Q: Which surface of the target does the binder cover?

A: The target is a DUF1810 domain-containing protein from Weissella, and the binder, a nanobody, covers a mostly helical patch formed by its N-terminal region and a stretch farther along the chain. The structures and binding changes described here are computed predictions, not laboratory observations.

Q: Here is the target sequence: MDEALANDIKRFILAQDEANSFQTAVDELTAGKKDSHWMWWVFPQLRALGTSERAVYYGLADVDEARAYLANDTLQERLLKVTNIVLGLTTTDIEAVFGDVDARKLQAAWTLFEAVATDKTPFATGLDRYFDGERHSATLAEI

And here is the starting nanobody, numbered sequentially along its chain: DVQLVESGGGLVQPGGSLRLSCAASESINDDTINAWYRQGPGEQRELVAVIVGSSIKNYADSVKGRFTISRDNAKNMVYLLMSNLRPEDTAVYYCNRFNGGPWGQGTQVTVSS

The first step is I33Y in CDR1. I33 lies against the target's E53, R54 and Y57, with a backbone hydrogen bond to E53. Does I33Y confer improved recognition of the target?

A: No, predicted recognition worsens sharply, and the variant cannot be placed reliably. Tyrosine is probably too bulky for the space among those residues. The starting sequence remains the working design, the best so far and the basis for comparison.

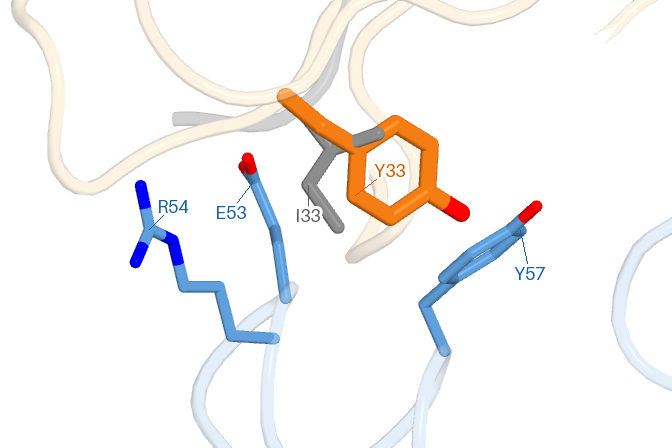
I33Y is overlaid on the earlier pose, with the old side chain gray, the new one orange, and target residues E53, R54 and Y57 blue. Dashes in these pictures mark polar contacts in a single prediction; the text counts only contacts that most of the models share.

Q: In CDR2, V50 touches the target's L5 and Y57. What happens to binding in the V50I variant?

A: It is predicted to stay about the same. Isoleucine meets the same residues, so its extra carbon seems tolerated without adding anything. The working design keeps valine.

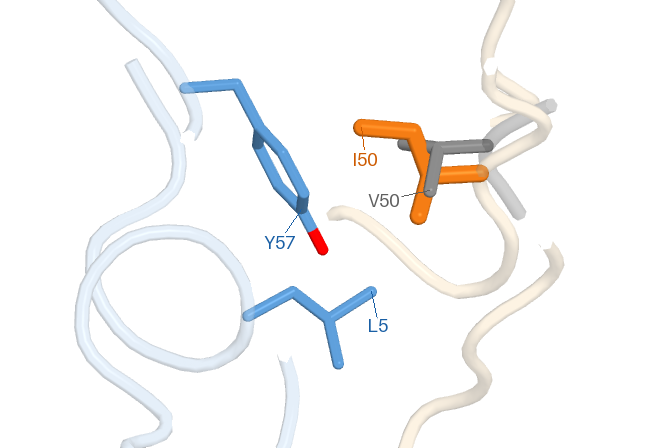
V50I is shown beside target residues L5 and Y57.

Q: The next step combines T32N, F98Y and N99R. T32 grazes the target's E53. In CDR3, F98 rests on the target's A6, V56 and Y57, and N99 brushes that same V56. Do these mutations reduce the binder's affinity?

A: No, predicted affinity increases greatly, and this becomes the working design. Y98 keeps the ring's contacts and adds packing and a hydrogen bond with the target's E3. R99 forms a salt bridge to E3 and leans on V56, though it nears the target's positively charged R47. N32 still only grazes E53.

Elsewhere, the binder's L47 gains a backbone-to-backbone hydrogen bond with the target's D2, and the binder's N58 a hydrogen bond to the target's Y57. Engaging the acidic E3 plausibly helps, but this step cannot assign credit to any one mutation.

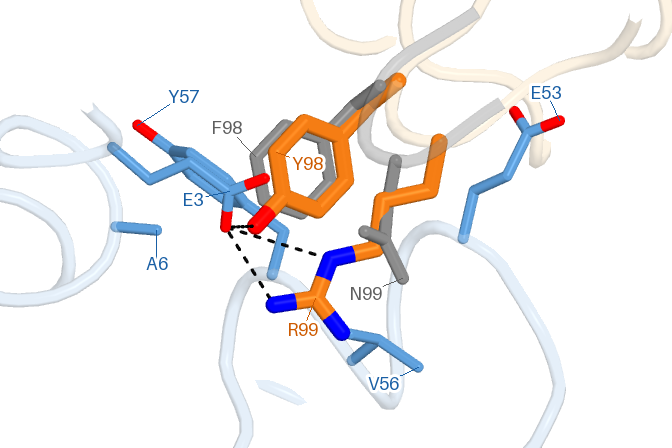
F98Y and N99R appear with target residues E3, A6, E53, V56 and Y57.

Q: Besides that bond, N58 in CDR2 contacts the target's L5 and L14. Does N58I improve recognition?

A: No, computed recognition is far worse, with no dependable placement. Although the neighboring leucines are hydrophobic, isoleucine cannot hydrogen-bond as the amide does, and its branched shape may fit poorly. N58 stays.

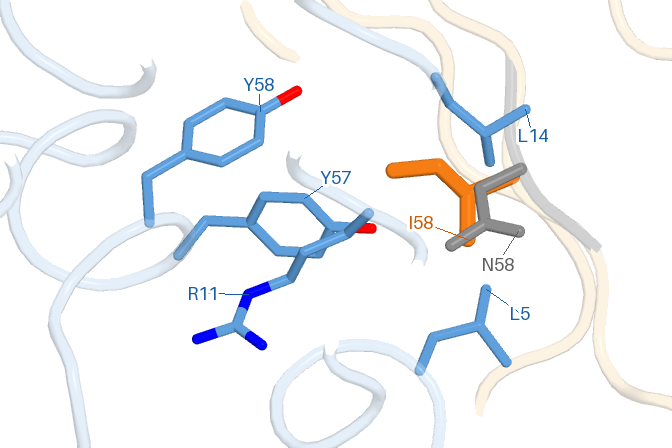
N58I is overlaid on the earlier pose near target residues L5, R11, L14, Y57 and Y58.

Q: Now take D30G, D31E and G53V together. In CDR1, D30 has a backbone hydrogen bond to the target's R54, and D31 skims the target's E53 and R54. G53 in CDR2 just reaches R54 too. What happens to binding?

A: It is expected to fall steeply, so none is kept. Without a trustworthy complex the cause is unclear: glycine may loosen CDR1, or either larger side chain may crowd R54.

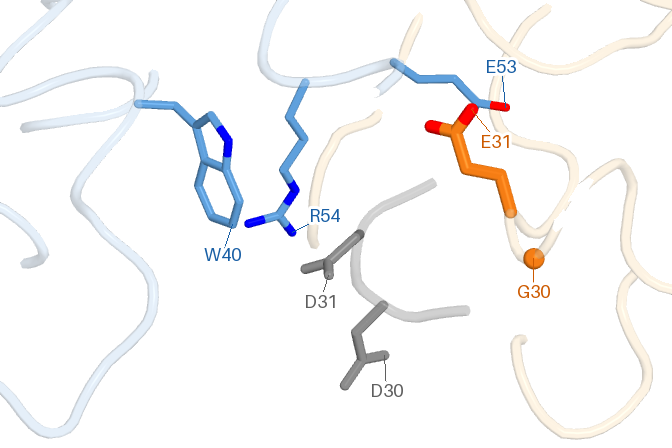
D31E and D30G are overlaid on the earlier pose by target residues W40, E53 and R54.

Q: S55 in CDR2 sits against the target's E18 and hydrogen-bonds to it. Does S55Y reduce affinity?

A: Yes, modelled affinity drops greatly, and the binder's position becomes uncertain. Tyrosine also has a hydroxyl, but carries it beyond a large ring, probably too far out to reproduce serine's bond. S55 stays.

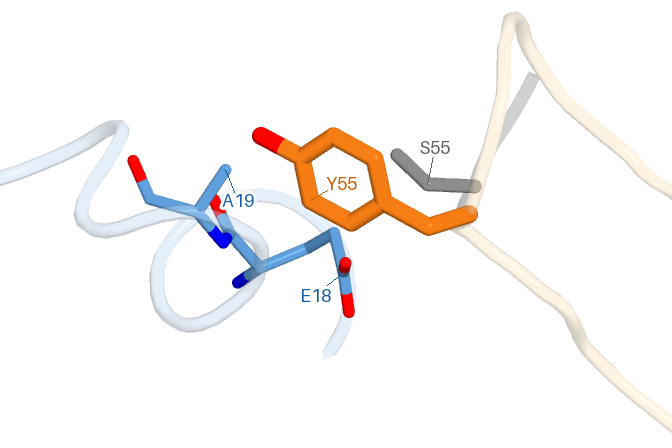
S55Y is overlaid on the earlier pose beside target residues E18 and A19.

Q: Another step joins S55T, I56T and R99Q. On the target, E18 bonds with the binder's S55; A15, E18 and W41 surround its I56; and E3 pairs with its R99. Does this combination improve recognition?

A: No, predicted recognition is much poorer, and the set is dropped. The new contacts are uncertain. Threonine at 56 offers less hydrophobic surface, glutamine lacks the charge for a salt bridge, and a methyl at 55 might crowd E18, so any could contribute.

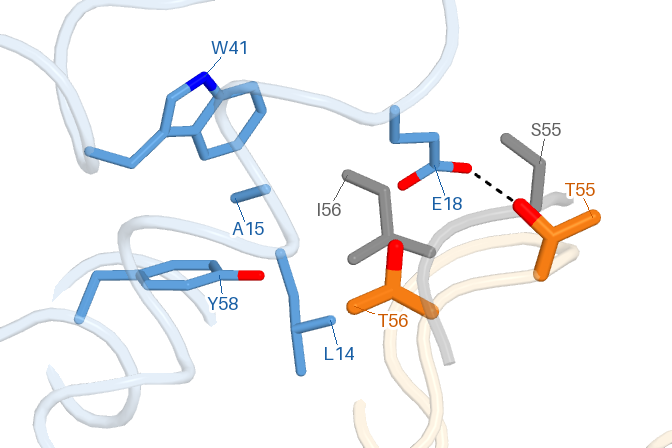
I56T and S55T appear with target residues L14, A15, E18, W41 and Y58.

Q: Consider G53A, I56V and R97Y. The binder's G53 lightly touches the target's R54, I56 has the contacts just described, and R97 in CDR3 lies along the target's E53 in a salt bridge. What happens to binding?

A: It is predicted to go down a long way, leaving the working design unchanged. A53 still just reaches R54, but V56 loses the target's A15 and W41, and Y97 only grazes E53. The binder's Y98 gains a backbone hydrogen bond to E53 and R99 a contact with it, while framework residues R45 and E46 lose touch with the target's D2. The missing salt bridge and thinner packing are likely causes, though they cannot be separated here.

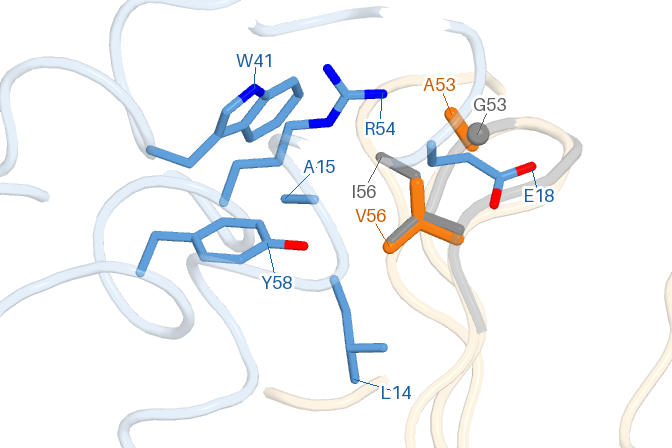
I56V and G53A appear with target residues including A15, E18, W41 and R54.

Q: V52 in CDR2 nestles against the target's R54 and Y58. Does V52I reduce affinity?

A: Yes, computed affinity decreases sharply, and no convincing complex emerges. Isoleucine adds just one carbon, which suggests there is much less spare room here than at binder position 50. Valine stays.

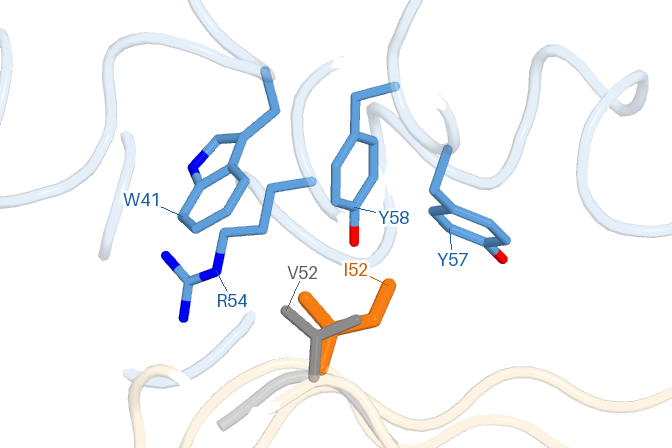
V52I is overlaid on the earlier pose among target residues W41, R54, Y57 and Y58.

Q: Does V52R, replacing the same valine beside the target's R54 and Y58, confer improved recognition?

A: No, predicted recognition is again far worse, with no reliable placement, and valine remains. Arginine may repel R54, but since uncharged isoleucine also fares badly, excess size is the simpler inference.

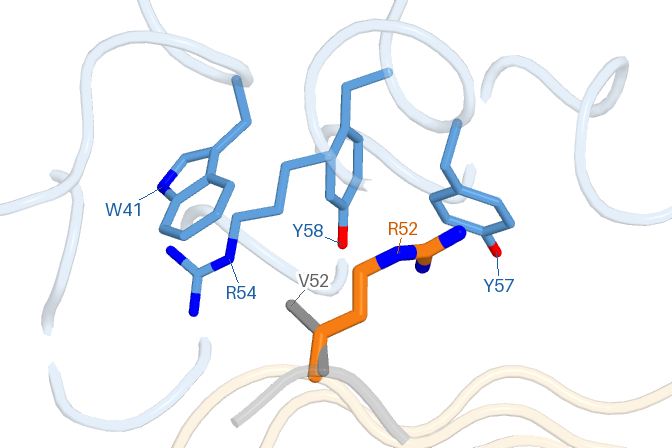
V52R is overlaid on the earlier pose among target residues W41, R54, Y57 and Y58.

Q: R97S changes only the arginine that pairs with the target's E53. What happens to binding in this variant?

A: It is expected to fall heavily, so R97 stays. The complex is too uncertain to read, but serine is short and neutral, and presumably gives up both the salt bridge and the packing. That also fits the combination containing R97Y.

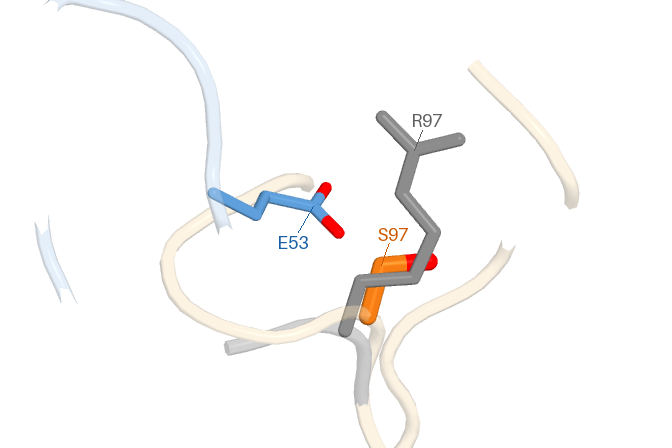
R97S is overlaid on the earlier pose next to target residue E53.

Q: Back in CDR1, I33 still contacts the target's E53, R54 and Y57, with its backbone bond to E53. Does I33V reduce affinity?

A: No, predicted affinity increases, and V33 enters the working design. It keeps all those interactions, while the binder's R99 stops resting on the target's V56. The contacts do not explain the gain, although a snug site suiting a smaller side chain would agree with the I33Y result.

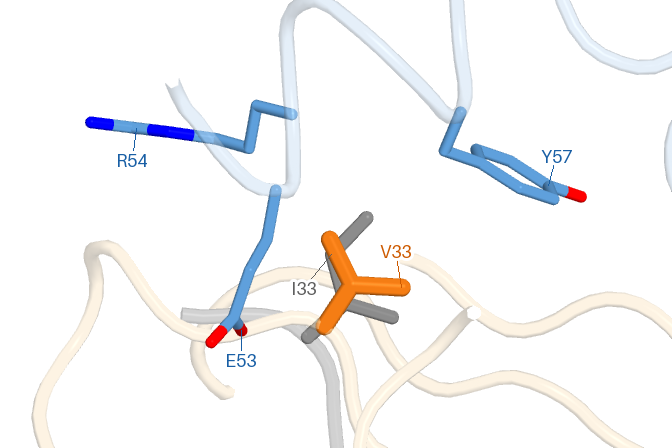
I33V is shown with target residues E53, R54 and Y57.

Q: Next come D31N, V50I and V52F. The binder's D31 now has a salt bridge to the target's R54, V50 touches the target's Y57, and V52 meets the target's R54, Y57 and Y58. Does this set improve recognition?

A: No, modelled recognition worsens greatly, without a credible placement, and none is adopted. V50I was neutral in an earlier background, so suspicion falls on the bulky phenylalanine and the lost charge at 31, neither tested alone.

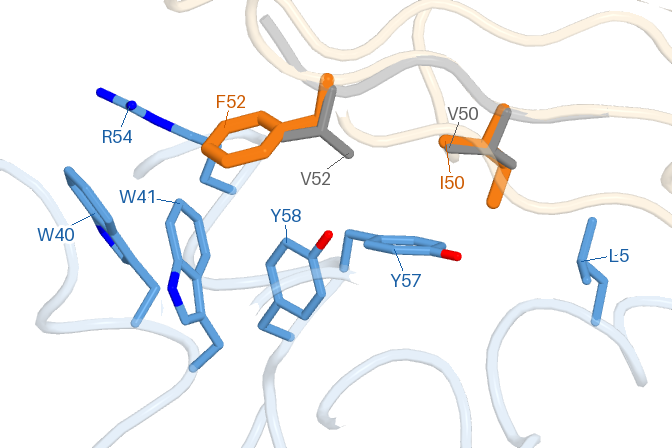
V52F and V50I are overlaid on the earlier pose near target residues including L5, R54, Y57 and Y58.

Q: The binder's I56 fits against the target's A15, E18 and W41. What happens to binding in the I56M variant?

A: It is predicted to go down, so I56 stays. Methionine reaches the same residues, while the binder's V50 gains contact with the target's L5 and S55 loses its packing against E18. The stiffer, branched isoleucine may hold this part of CDR2 in place better.

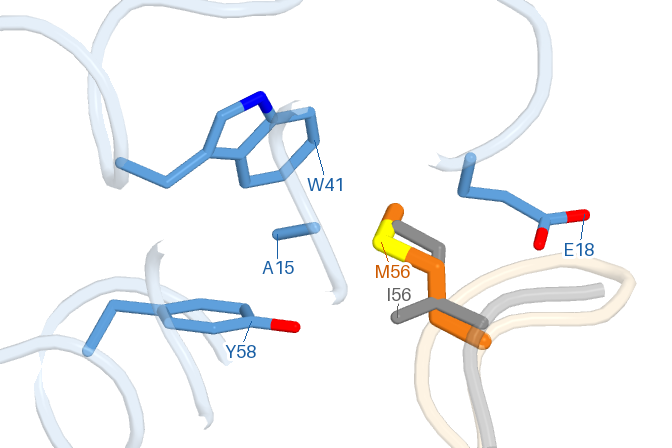
I56M is shown with target residues A15, E18, W41 and Y58.

Q: Take V50Y, Y59V and R99Y together. The binder's V50 rests on the target's Y57, Y59 skims the target's L5, and R99 pairs with the target's E3 near its R47. Do these mutations reduce affinity?

A: Yes, computed affinity falls steeply, and they are discarded. No clear arrangement emerges. A ring at 50 may be too large, and tyrosine at 99 cannot make the salt bridge, but each mutation's share is unknown.

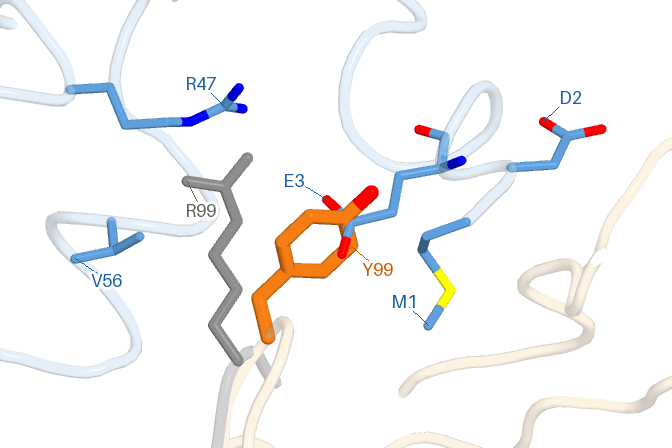
R99Y is overlaid on the earlier pose by target residues M1, D2, E3, R47 and V56.

Q: Y98 in CDR3 contacts the target's E3, A6, V56 and Y57 and hydrogen-bonds to E3. Does Y98H improve recognition?

A: No, predicted recognition is far weaker and the placement doubtful. Histidine's smaller, more polar ring probably cannot cover the hydrophobic patch while also reaching E3. Y98 is retained.

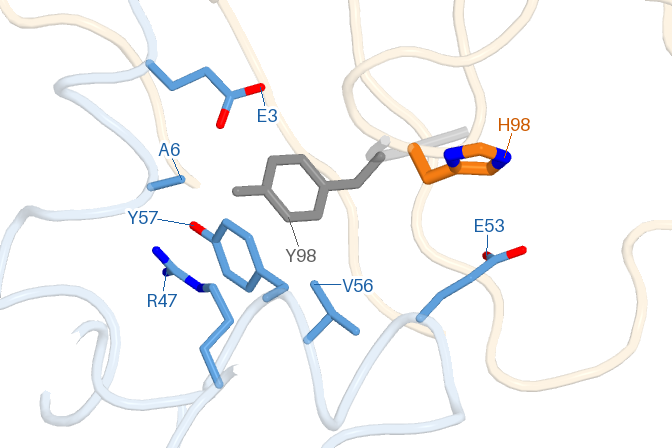
Y98H is overlaid on the earlier pose among target residues including E3, A6, V56 and Y57.

Q: R99T replaces the arginine that sits near the target's R47 and bridges to its E3. What happens to binding?

A: It is expected to go down, so R99 stays. Threonine settles against the target's E53 and V56 but has no salt bridge. The attraction to E3 seems to outweigh any repulsion from R47.

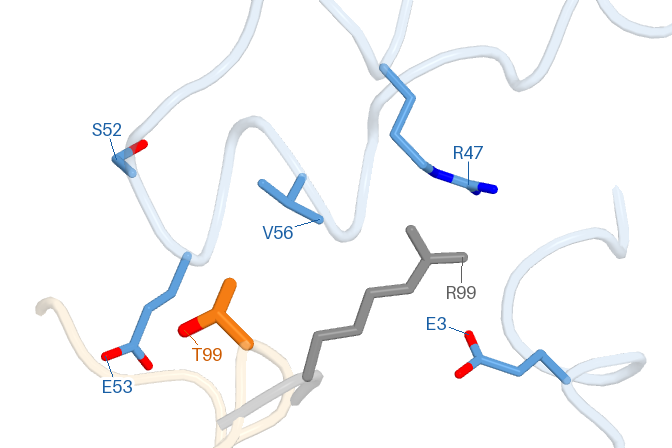
R99T is shown with target residues E3, R47, S52, E53 and V56.

Q: Which design is best overall?

A: The one carrying T32N, I33V, F98Y and N99R, which is predicted to bind far better than the start and has a confidently modelled interface. Its sequence is: DVQLVESGGGLVQPGGSLRLSCAASESINDDNVNAWYRQGPGEQRELVAVIVGSSIKNYADSVKGRFTISRDNAKNMVYLLMSNLRPEDTAVYYCNRYRGGPWGQGTQVTVSS

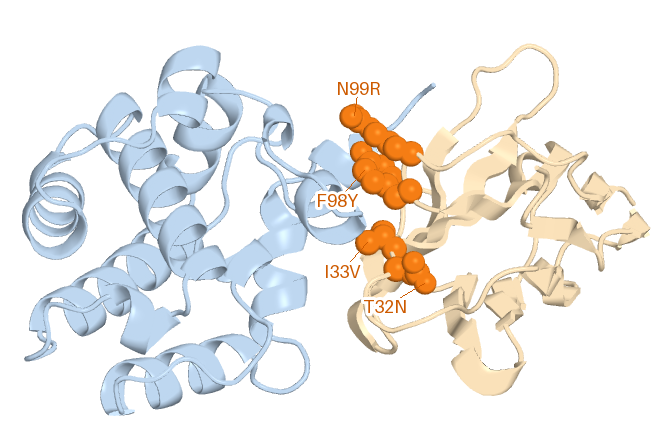
The whole final complex shows the target in pale blue and the binder in pale orange, with the mutated side chains as orange spheres.

Q: What does this target want from a binder?

A: The predictions favor charged and polar partners for its acidic residues. The target's E53 takes a salt bridge from R97 and hydrogen bonds from N32 and, through backbone, V33. Its E3 pairs with R99 and Y98, whose ring also covers the target's A6, V56 and Y57, and its E18 bonds with the small S55. The target's basic R54, in turn, pairs with D31.

They also favor compact hydrophobic side chains around the target's Y57: valine at binder positions 33 and 52, and valine or isoleucine at 50. Isoleucine suits 56, against the target's A15 and W41, and asparagine suits 58, beside its L5 and L14. The framework adds contacts with the target's M1 and D2, which no mutation tests directly.

The predictions argue against extra bulk at binder positions 33, 52 and 55, against losing the arginines at 97 and 99, and against assuming that a conservative swap such as V52I or I56M is harmless.